Student: Which surface does the binder cover on this target, ribose 5-phosphate isomerase from Bacillota?

The target sequence is MSNYFNDKRGQYEKIINILCEYKGINREKLLEILKDKECKYLFFLLIKKYGCDDMKMIQQDFPSINTKNINSNFRKAREKILLNTKIRNMYFEAENVLEKIE

The starting 92-residue minibinder is SLTGPIEVYVLDRDGDDYTVRLYVAERVRIERDRDRVTVTLRLRDTGETLTYSAPRSRSSIENLPPQGNRQLIIVKLGNIYLLVVRRRSASQ

This is the structural model for those sequences.
């Protein structure tokens, strides 16, 4: 069993970095991730996919997020992967980057 | 018939459409005859078979442009949408 599956915080930080690079922002401005609907949906899709959706971890960066917000956004975001070509492509591109780190 | 680890996202829009399921299948079969379109999944973890079907007149199959190493197929079966995602190994 490798360390690959054990570091939820590390996986979360990789996701944050990908989204910041996509938006062209540094990490100090990470709150802007949730202001862009596409980036927000991508955030929720990725943290759910990789199991790094711990409430306390997320609230360190996004204090206004609660359980209701998380659940509602997951449901909306999952629908987008089926029905929205742009978000689907962004999701799979992000998956490629995350999985290349080998 | 598609083989290998295949991710299948299933949205059922009939009634309550907030539920989207993700399955990992070892095999996906998409069949179209004169009357119906049928998708059969053989799930990797459980060996269970899931079957979705609808009349041909309420169905469609669309091969989407590939995304990286992913073959993408979207299948509409009435109110059910399936996104079939098949990855290929590193190029040979």
């Amino acid at each position: 069993m490798s360390n690959y599956f054990n570091d939820k915080r590390g996986q979360y930080e990789k996701i944050i970095n990908i989204l910041c690079e996509y938006k062209g922002i540094n990490r100090e401005k990470l709150l802007e991730i949730l202001k862009d609907k596409e980036c927000k949906y991508l955030f929720f899709l990725l943290i759910k996919k990789y199991g790094c959706d711990d409430m306390k971890m997320i609230q360190q960066d996004f204090p206004s997020i609660n359980t209701k917000n998380i659940n509602s956004n997951f449901r909306k975001a999952r629908e987008k992967i089926l029905l929205n070509t742009k978000i689907r492509n962004m999701y799979f591109e992000a998956e490629n980057v995350l999985e290349k780190i080998e | 018939s598609l083989t290998g680890p295949i991710e299948v996202y299933v949205l059922d829009r009939d009634g309550d459409d907030y539920t989207v399921r993700l399955y990992v299948a070892e095999r996906v079969r998409i069949e179209r005859d004169r009357d119906r379109v049928t998708v059969t999944l053989r799930l990797r973890d459980t060996g269970e078979t899931l079957t979705y079907s609808a009349p041909r007149s309420r169905s469609s199959i669309e091969n989407l442009p590939p995304q990286g190493n992913r073959q993408l197929i979207i299948v509409k079966l009435g109110n059910i949408y399936l996104l079939v995602v098949r990855r290929r190994s590193a190029s040979q």

Tutor: It lays its strands across a helical face where exposed hydrophobic side chains sit among charged ones. All structures and binding outcomes here are computed, not measured.

Student: Each design edits the running best, initially the starting binder. What does L72M+L82I do? Binder Leu72 rests against target Phe92, while binder Leu82 grazes the target's own Leu82.

Tutor: It gives a poorer predicted binder. Both replacements keep those contacts, and binder Gln67 gains target Asn89, so the contacts don't explain the decline.

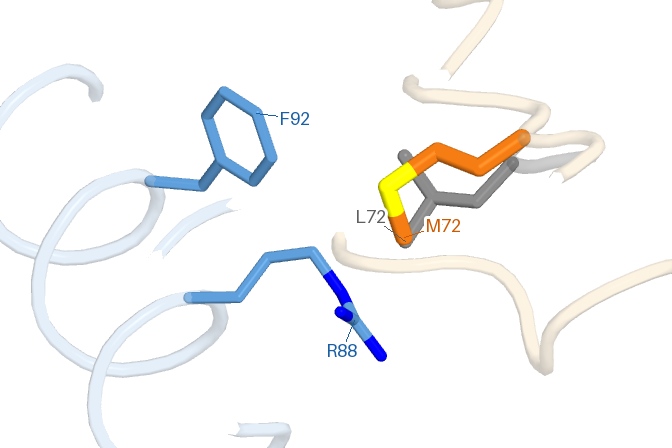
L72M beside target Arg88 and Phe92, with the old side chain gray, the new one orange and target residues blue. These views use one predicted model apiece and draw its polar contacts as dashes; the description keeps to bonds found in a majority of the models.

Student: And V20I+L72M? Binder Val20 touches target Arg78 and Leu82, and Leu72 meets target Phe92.

Tutor: This design underperforms in silico. Ile20 keeps target Arg78, adding a backbone hydrogen bond, but loses Leu82. Met72 touches target Arg88 and Phe92. Neither edit can be blamed alone.

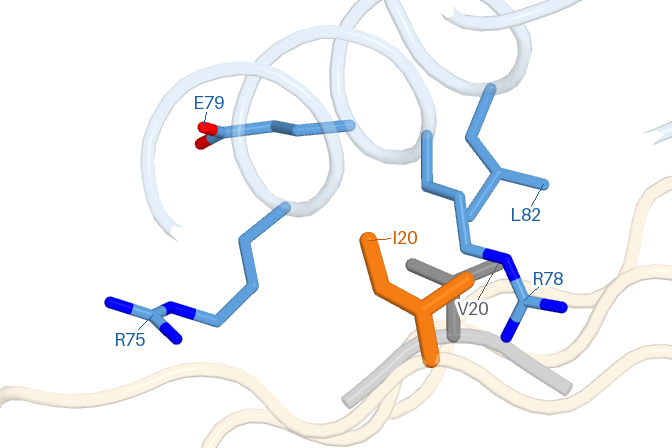
V20I with target Arg75, Arg78, Glu79 and Leu82.

Student: Binder Arg87, on strand 7, forms salt bridges with target Glu95 and Glu99. How does R87M fare?

Tutor: It is a poorer predicted binder. Methionine makes no lasting target contact, and binder Val20 loses target Leu82. The glutamates probably need a positive partner.

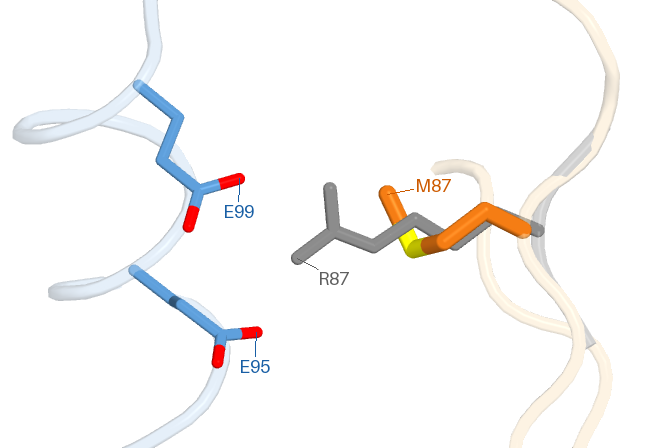
R87M with target Glu95 and Glu99.

Student: What about L72W, enlarging the strand 6 leucine against target Phe92?

Tutor: It underperforms badly in silico, and the binder cannot be placed reliably. Tryptophan may be too bulky for this spot.

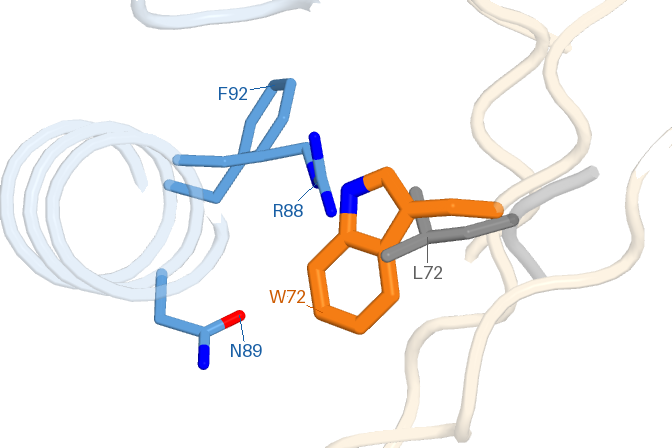
L72W with target Arg88, Asn89 and Phe92.

Student: R87F puts a ring where arginine pairs with target Glu95 and Glu99. What happens?

Tutor: The result is a poorer predicted binder. Phe87 finds no stable partner, though binder Gln67 gains target Asn89. An uncharged ring presumably cannot replace the salt bridges.

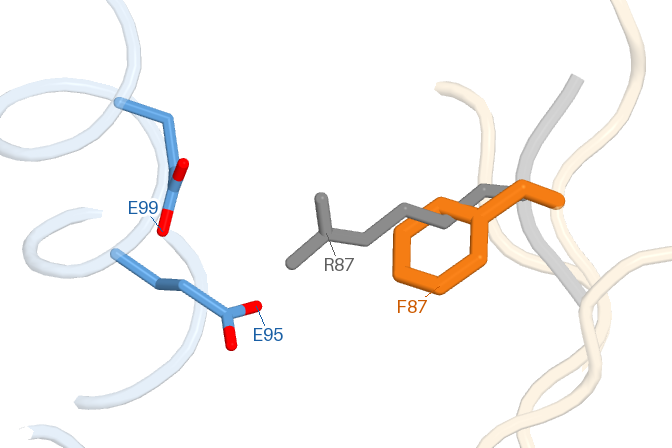
R87F with target Glu95 and Glu99.

Student: And Q67W+V85L? Binder Gln67, in a loop, and Val85, on strand 7, both touch target Phe92.

Tutor: That is a far poorer predicted binder, with no dependable placement. Crowding around Phe92 is plausible, but either enlargement could be responsible.

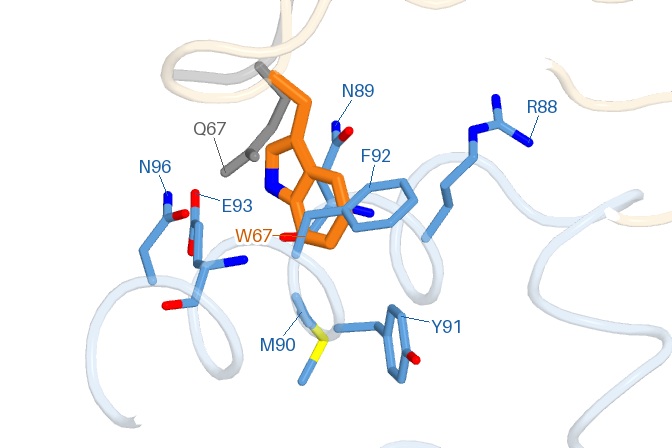
Q67W laid onto the earlier design's pose, with target residues including Asn89, Phe92 and Glu93.

Student: Binder Tyr9, on strand 1, lies against target Ile81 and Leu82 and hydrogen-bonds to Tyr91. What does Y9F do?

Tutor: It underperforms in silico. Phe9 retains only target Ile81. The missing hydroxyl removes the hydrogen bond, which may also help position the ring.

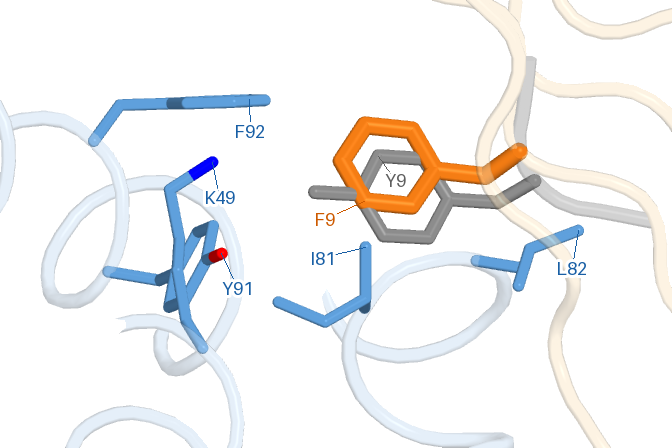
Y9F with target Lys49, Ile81, Leu82, Tyr91 and Phe92.

Student: How about R13Y? Binder Arg13, on the same strand, has no consistent target contact.

Tutor: It outperforms in silico and becomes the running best. Tyr13 hydrogen-bonds to target Glu79. Target Arg75 gains a salt bridge with binder Asp17 and a backbone hydrogen bond with binder Tyr18, although binder Val20 loses target Leu82. The added polar contacts probably outweigh that loss.

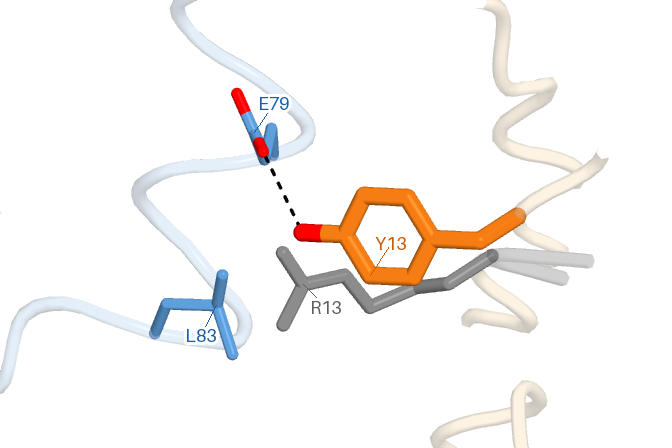
R13Y with target Glu79 and Leu83.

Student: Binder Leu22, on strand 2, just brushes target Arg78. What comes of L22Y?

Tutor: It performs about the same in silico and is not kept. Tyr22 settles against Arg78, but binder Tyr81 loses target Leu83, and binder Leu83 loses target Arg88. These changes may cancel.

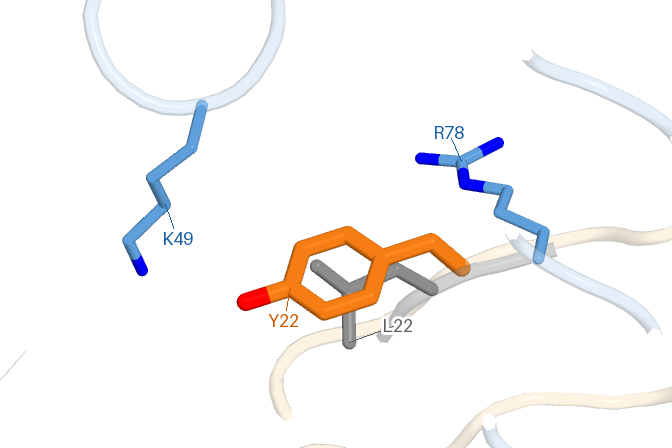
L22Y with target Lys49 and Arg78.

Student: And R87Q, swapping the partner of target Glu95 and Glu99 for a neutral polar residue?

Tutor: It is a poorer predicted binder. Glutamine holds neither glutamate. Together with methionine and phenylalanine, it suggests that this position needs charge and reach.

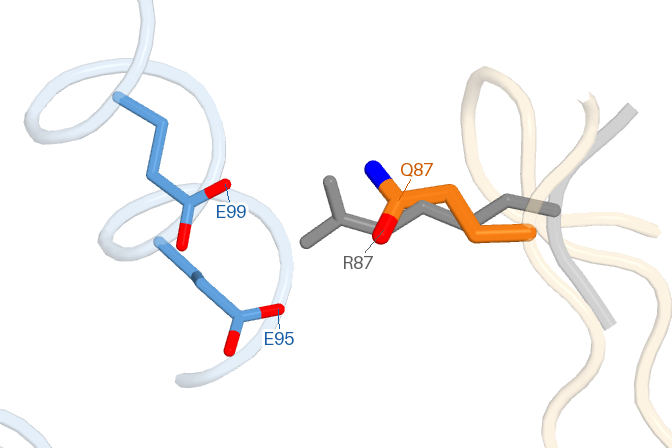
R87Q with target Glu95 and Glu99.

Student: What about N69Y+L72F? Binder loop residue Asn69 skims target Asn96, and Leu72 contacts target Phe92.

Tutor: The pair underperforms by a wide margin in silico. The binder sits differently, with both new rings against target Glu79 and Leu82. Tyr69 hydrogen-bonds to that glutamate, and Phe72 also reaches target Arg78. Perhaps the original arrangement cannot accommodate the added bulk.

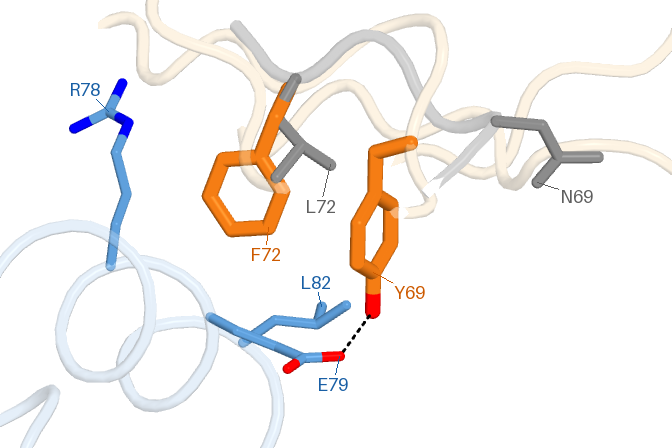
N69Y+L72F with target Arg78, Glu79 and Leu82, the old binder laid onto the new pose.

Student: How does L22W do, given that leucine's light contact with target Arg78?

Tutor: It makes a far poorer predicted binder. Trp22 leans on Arg78, and binder Tyr81 loses target Leu83. Tyrosine does much the same without penalty, so the contacts leave this drop unexplained.

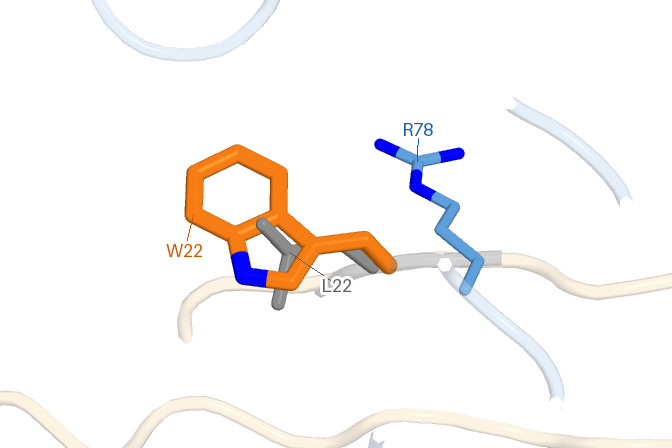
L22W with target Arg78.

Student: Y9V shrinks the tyrosine now touching target Ile81 and Leu82. What follows?

Tutor: In silico, it underperforms severely. Val9 keeps only target Leu82, which binder Tyr81 also picks up. Valine seems too short to fill the ring's place.

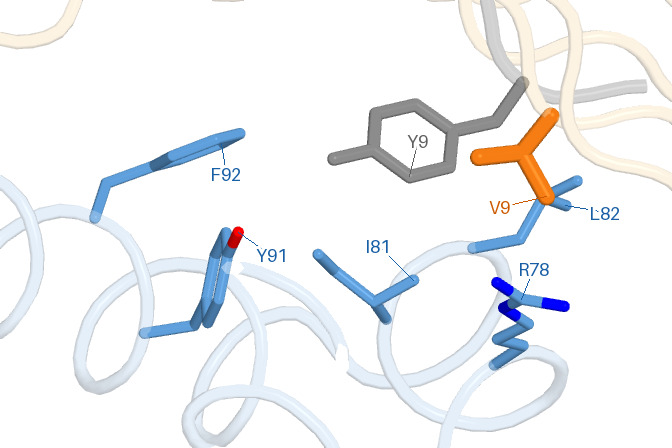
Y9V with target Arg78, Ile81, Leu82, Tyr91 and Phe92.

Student: And L64P, at a binder loop residue that hardly reaches target Arg88?

Tutor: This is a much poorer predicted binder, whose position on the target is uncertain. Proline restricts the backbone and may distort the loop.

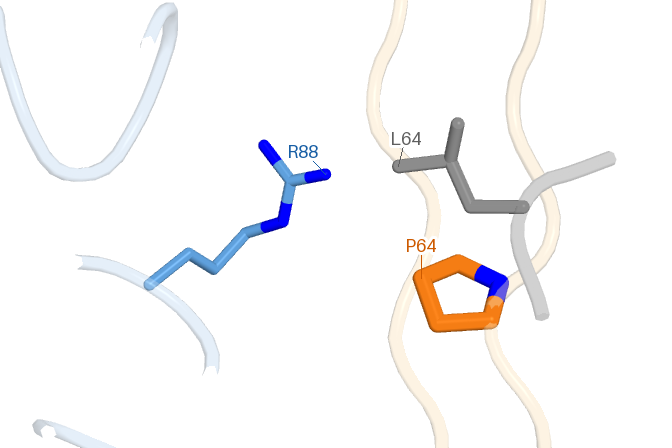
L64P with target Arg88.

Student: Binder Ile74, on strand 6, grazes target Leu82. What does I74Q do?

Tutor: It yields a better predicted binder, so it joins R13Y in the running best. Gln74 hydrogen-bonds to the backbone of target Leu82. That may compensate for binder Tyr81 losing target Leu83 and binder Leu83 losing target Arg88.

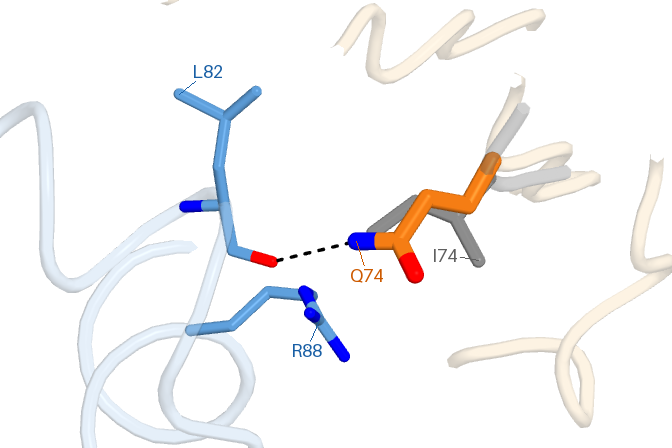
I74Q with target Leu82 and Arg88.

Student: What about Y9E, placing a charge where tyrosine meets target Ile81 and Leu82?

Tutor: It underperforms heavily in silico, and the binder shifts. Glu9 forms salt bridges with target Lys49 and Arg78 and hydrogen-bonds to Tyr91, but approaches the like-charged Glu95. Binder Leu11 trades target Glu79, Leu82 and Leu83 for Arg78. New charge pairs apparently cannot replace the hydrophobic fit.

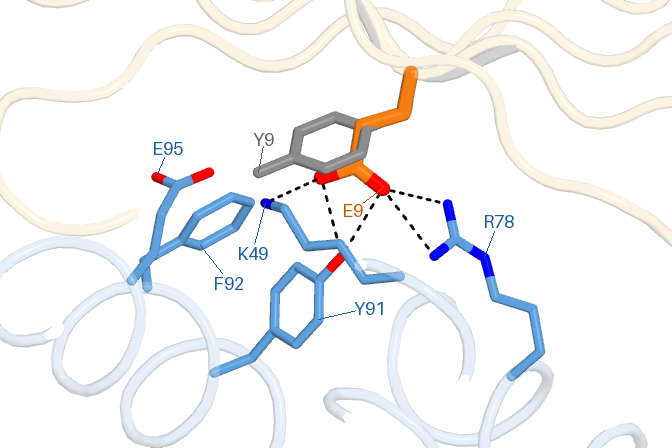
Y9E with target Lys49, Arg78, Tyr91, Phe92 and Glu95, the old binder laid onto the new pose.

Student: Binder Arg70, on strand 6, lies along target Phe92, hydrogen-bonds to its backbone and to Asn96, and pairs with Glu95. How does R70V fare?

Tutor: It is a far poorer predicted binder. Valine keeps only the nonpolar contact with Phe92, while binder Arg87 loses target Glu99 and nears the target's positive Lys49. Arg70's polar tip likely anchors this region.

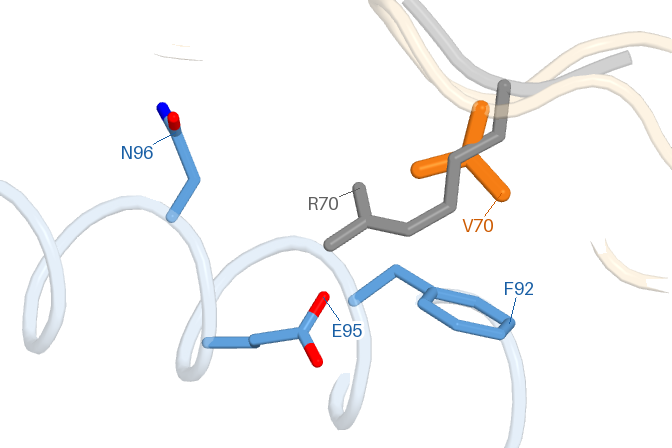
R70V with target Phe92, Glu95 and Asn96.

Student: And Y18Q+V85F? Binder Tyr18, on strand 2, touches target Arg75 and Glu79, with a backbone hydrogen bond to the former and a hydrogen bond to the latter. Val85 meets target Phe92.

Tutor: The design greatly underperforms in silico, leaving no trustworthy arrangement to inspect. Losing the tyrosine, crowding Phe92, or both could be responsible.

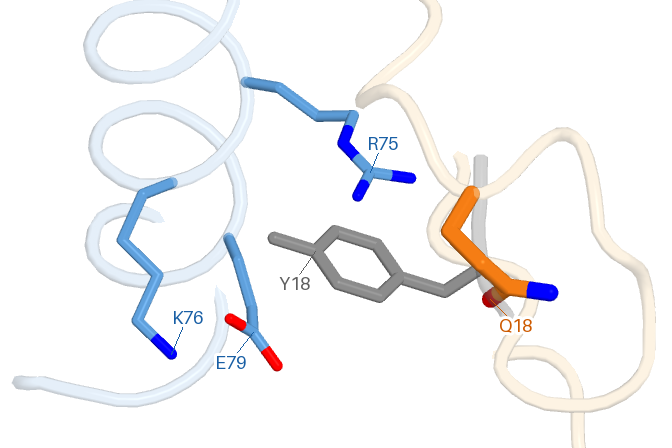
Y18Q laid onto the earlier design's pose, with target Arg75, Lys76 and Glu79.

Student: What about Q67Y+Y81R? Binder Gln67 now contacts target Asn89 and Phe92, while binder Tyr81, on strand 7, only brushes target Leu82.

Tutor: The pair outperforms the running best in silico and is kept. Tyr67 retains glutamine's partners and adds target Glu93, including a hydrogen bond. Arg81 lies against target Leu82 and Leu83. Binder Leu83 regains target Arg88, while binder Gln74 loses its hydrogen bond. Broader coverage probably helps, though the credit cannot be divided between the edits.

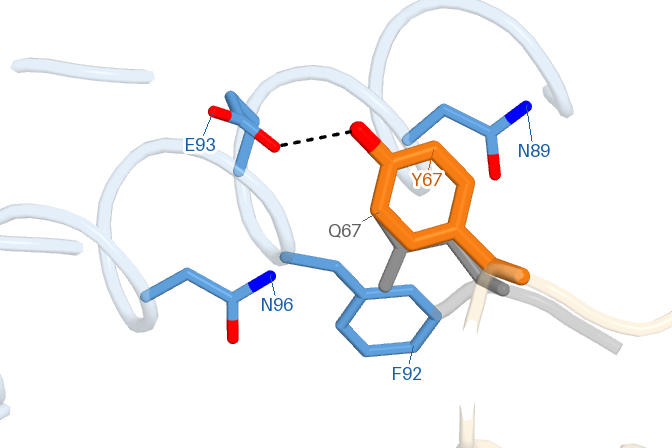
Q67Y with target Asn89, Phe92, Glu93 and Asn96.

Student: Which design is best overall?

Tutor: The one carrying R13Y+Q67Y+I74Q+Y81R, a far better predicted binder than the start, with a confidently modelled interface.

Its sequence is SLTGPIEVYVLDYDGDDYTVRLYVAERVRIERDRDRVTVTLRLRDTGETLTYSAPRSRSSIENLPPYGNRQLIQVKLGNIRLLVVRRRSASQ

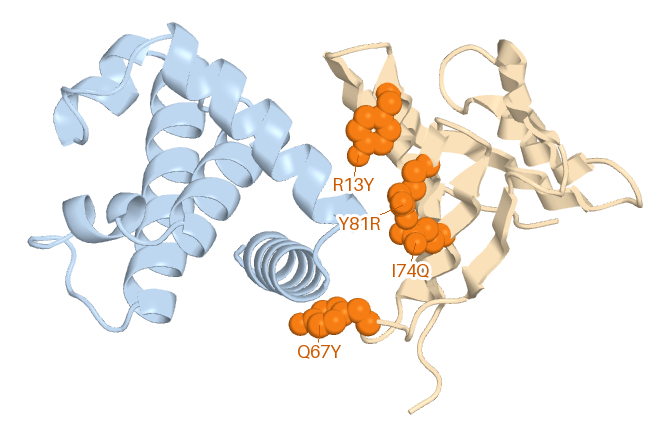
The final complex, with the target pale blue, the binder pale orange and side chains that differ from the start as orange spheres.

Student: So what does this target want from a binder?

Tutor: The predictions favor a hydrophobic center with matched polar edges. Binder Tyr9, Leu11 and Leu83 cover the target's Ile81 to Leu83 stretch, while modestly sized Leu72 and Val85 meet target Phe92. Long, positive side chains at binder positions 70 and 87 suit the target's Glu95 and Glu99 patch. At another edge, binder Tyr13 and Tyr18 hydrogen-bond to target Glu79, and binder Asp17 pairs with target Arg75. Binder Gln74 is favored too, as are Tyr67 and Arg81 together.

They disfavor removing binder Arg70 or Arg87, replacing Tyr9, and putting tryptophan at 22 or 72 or proline at 64. Larger residues at 85 also look risky, though they appear only alongside other edits.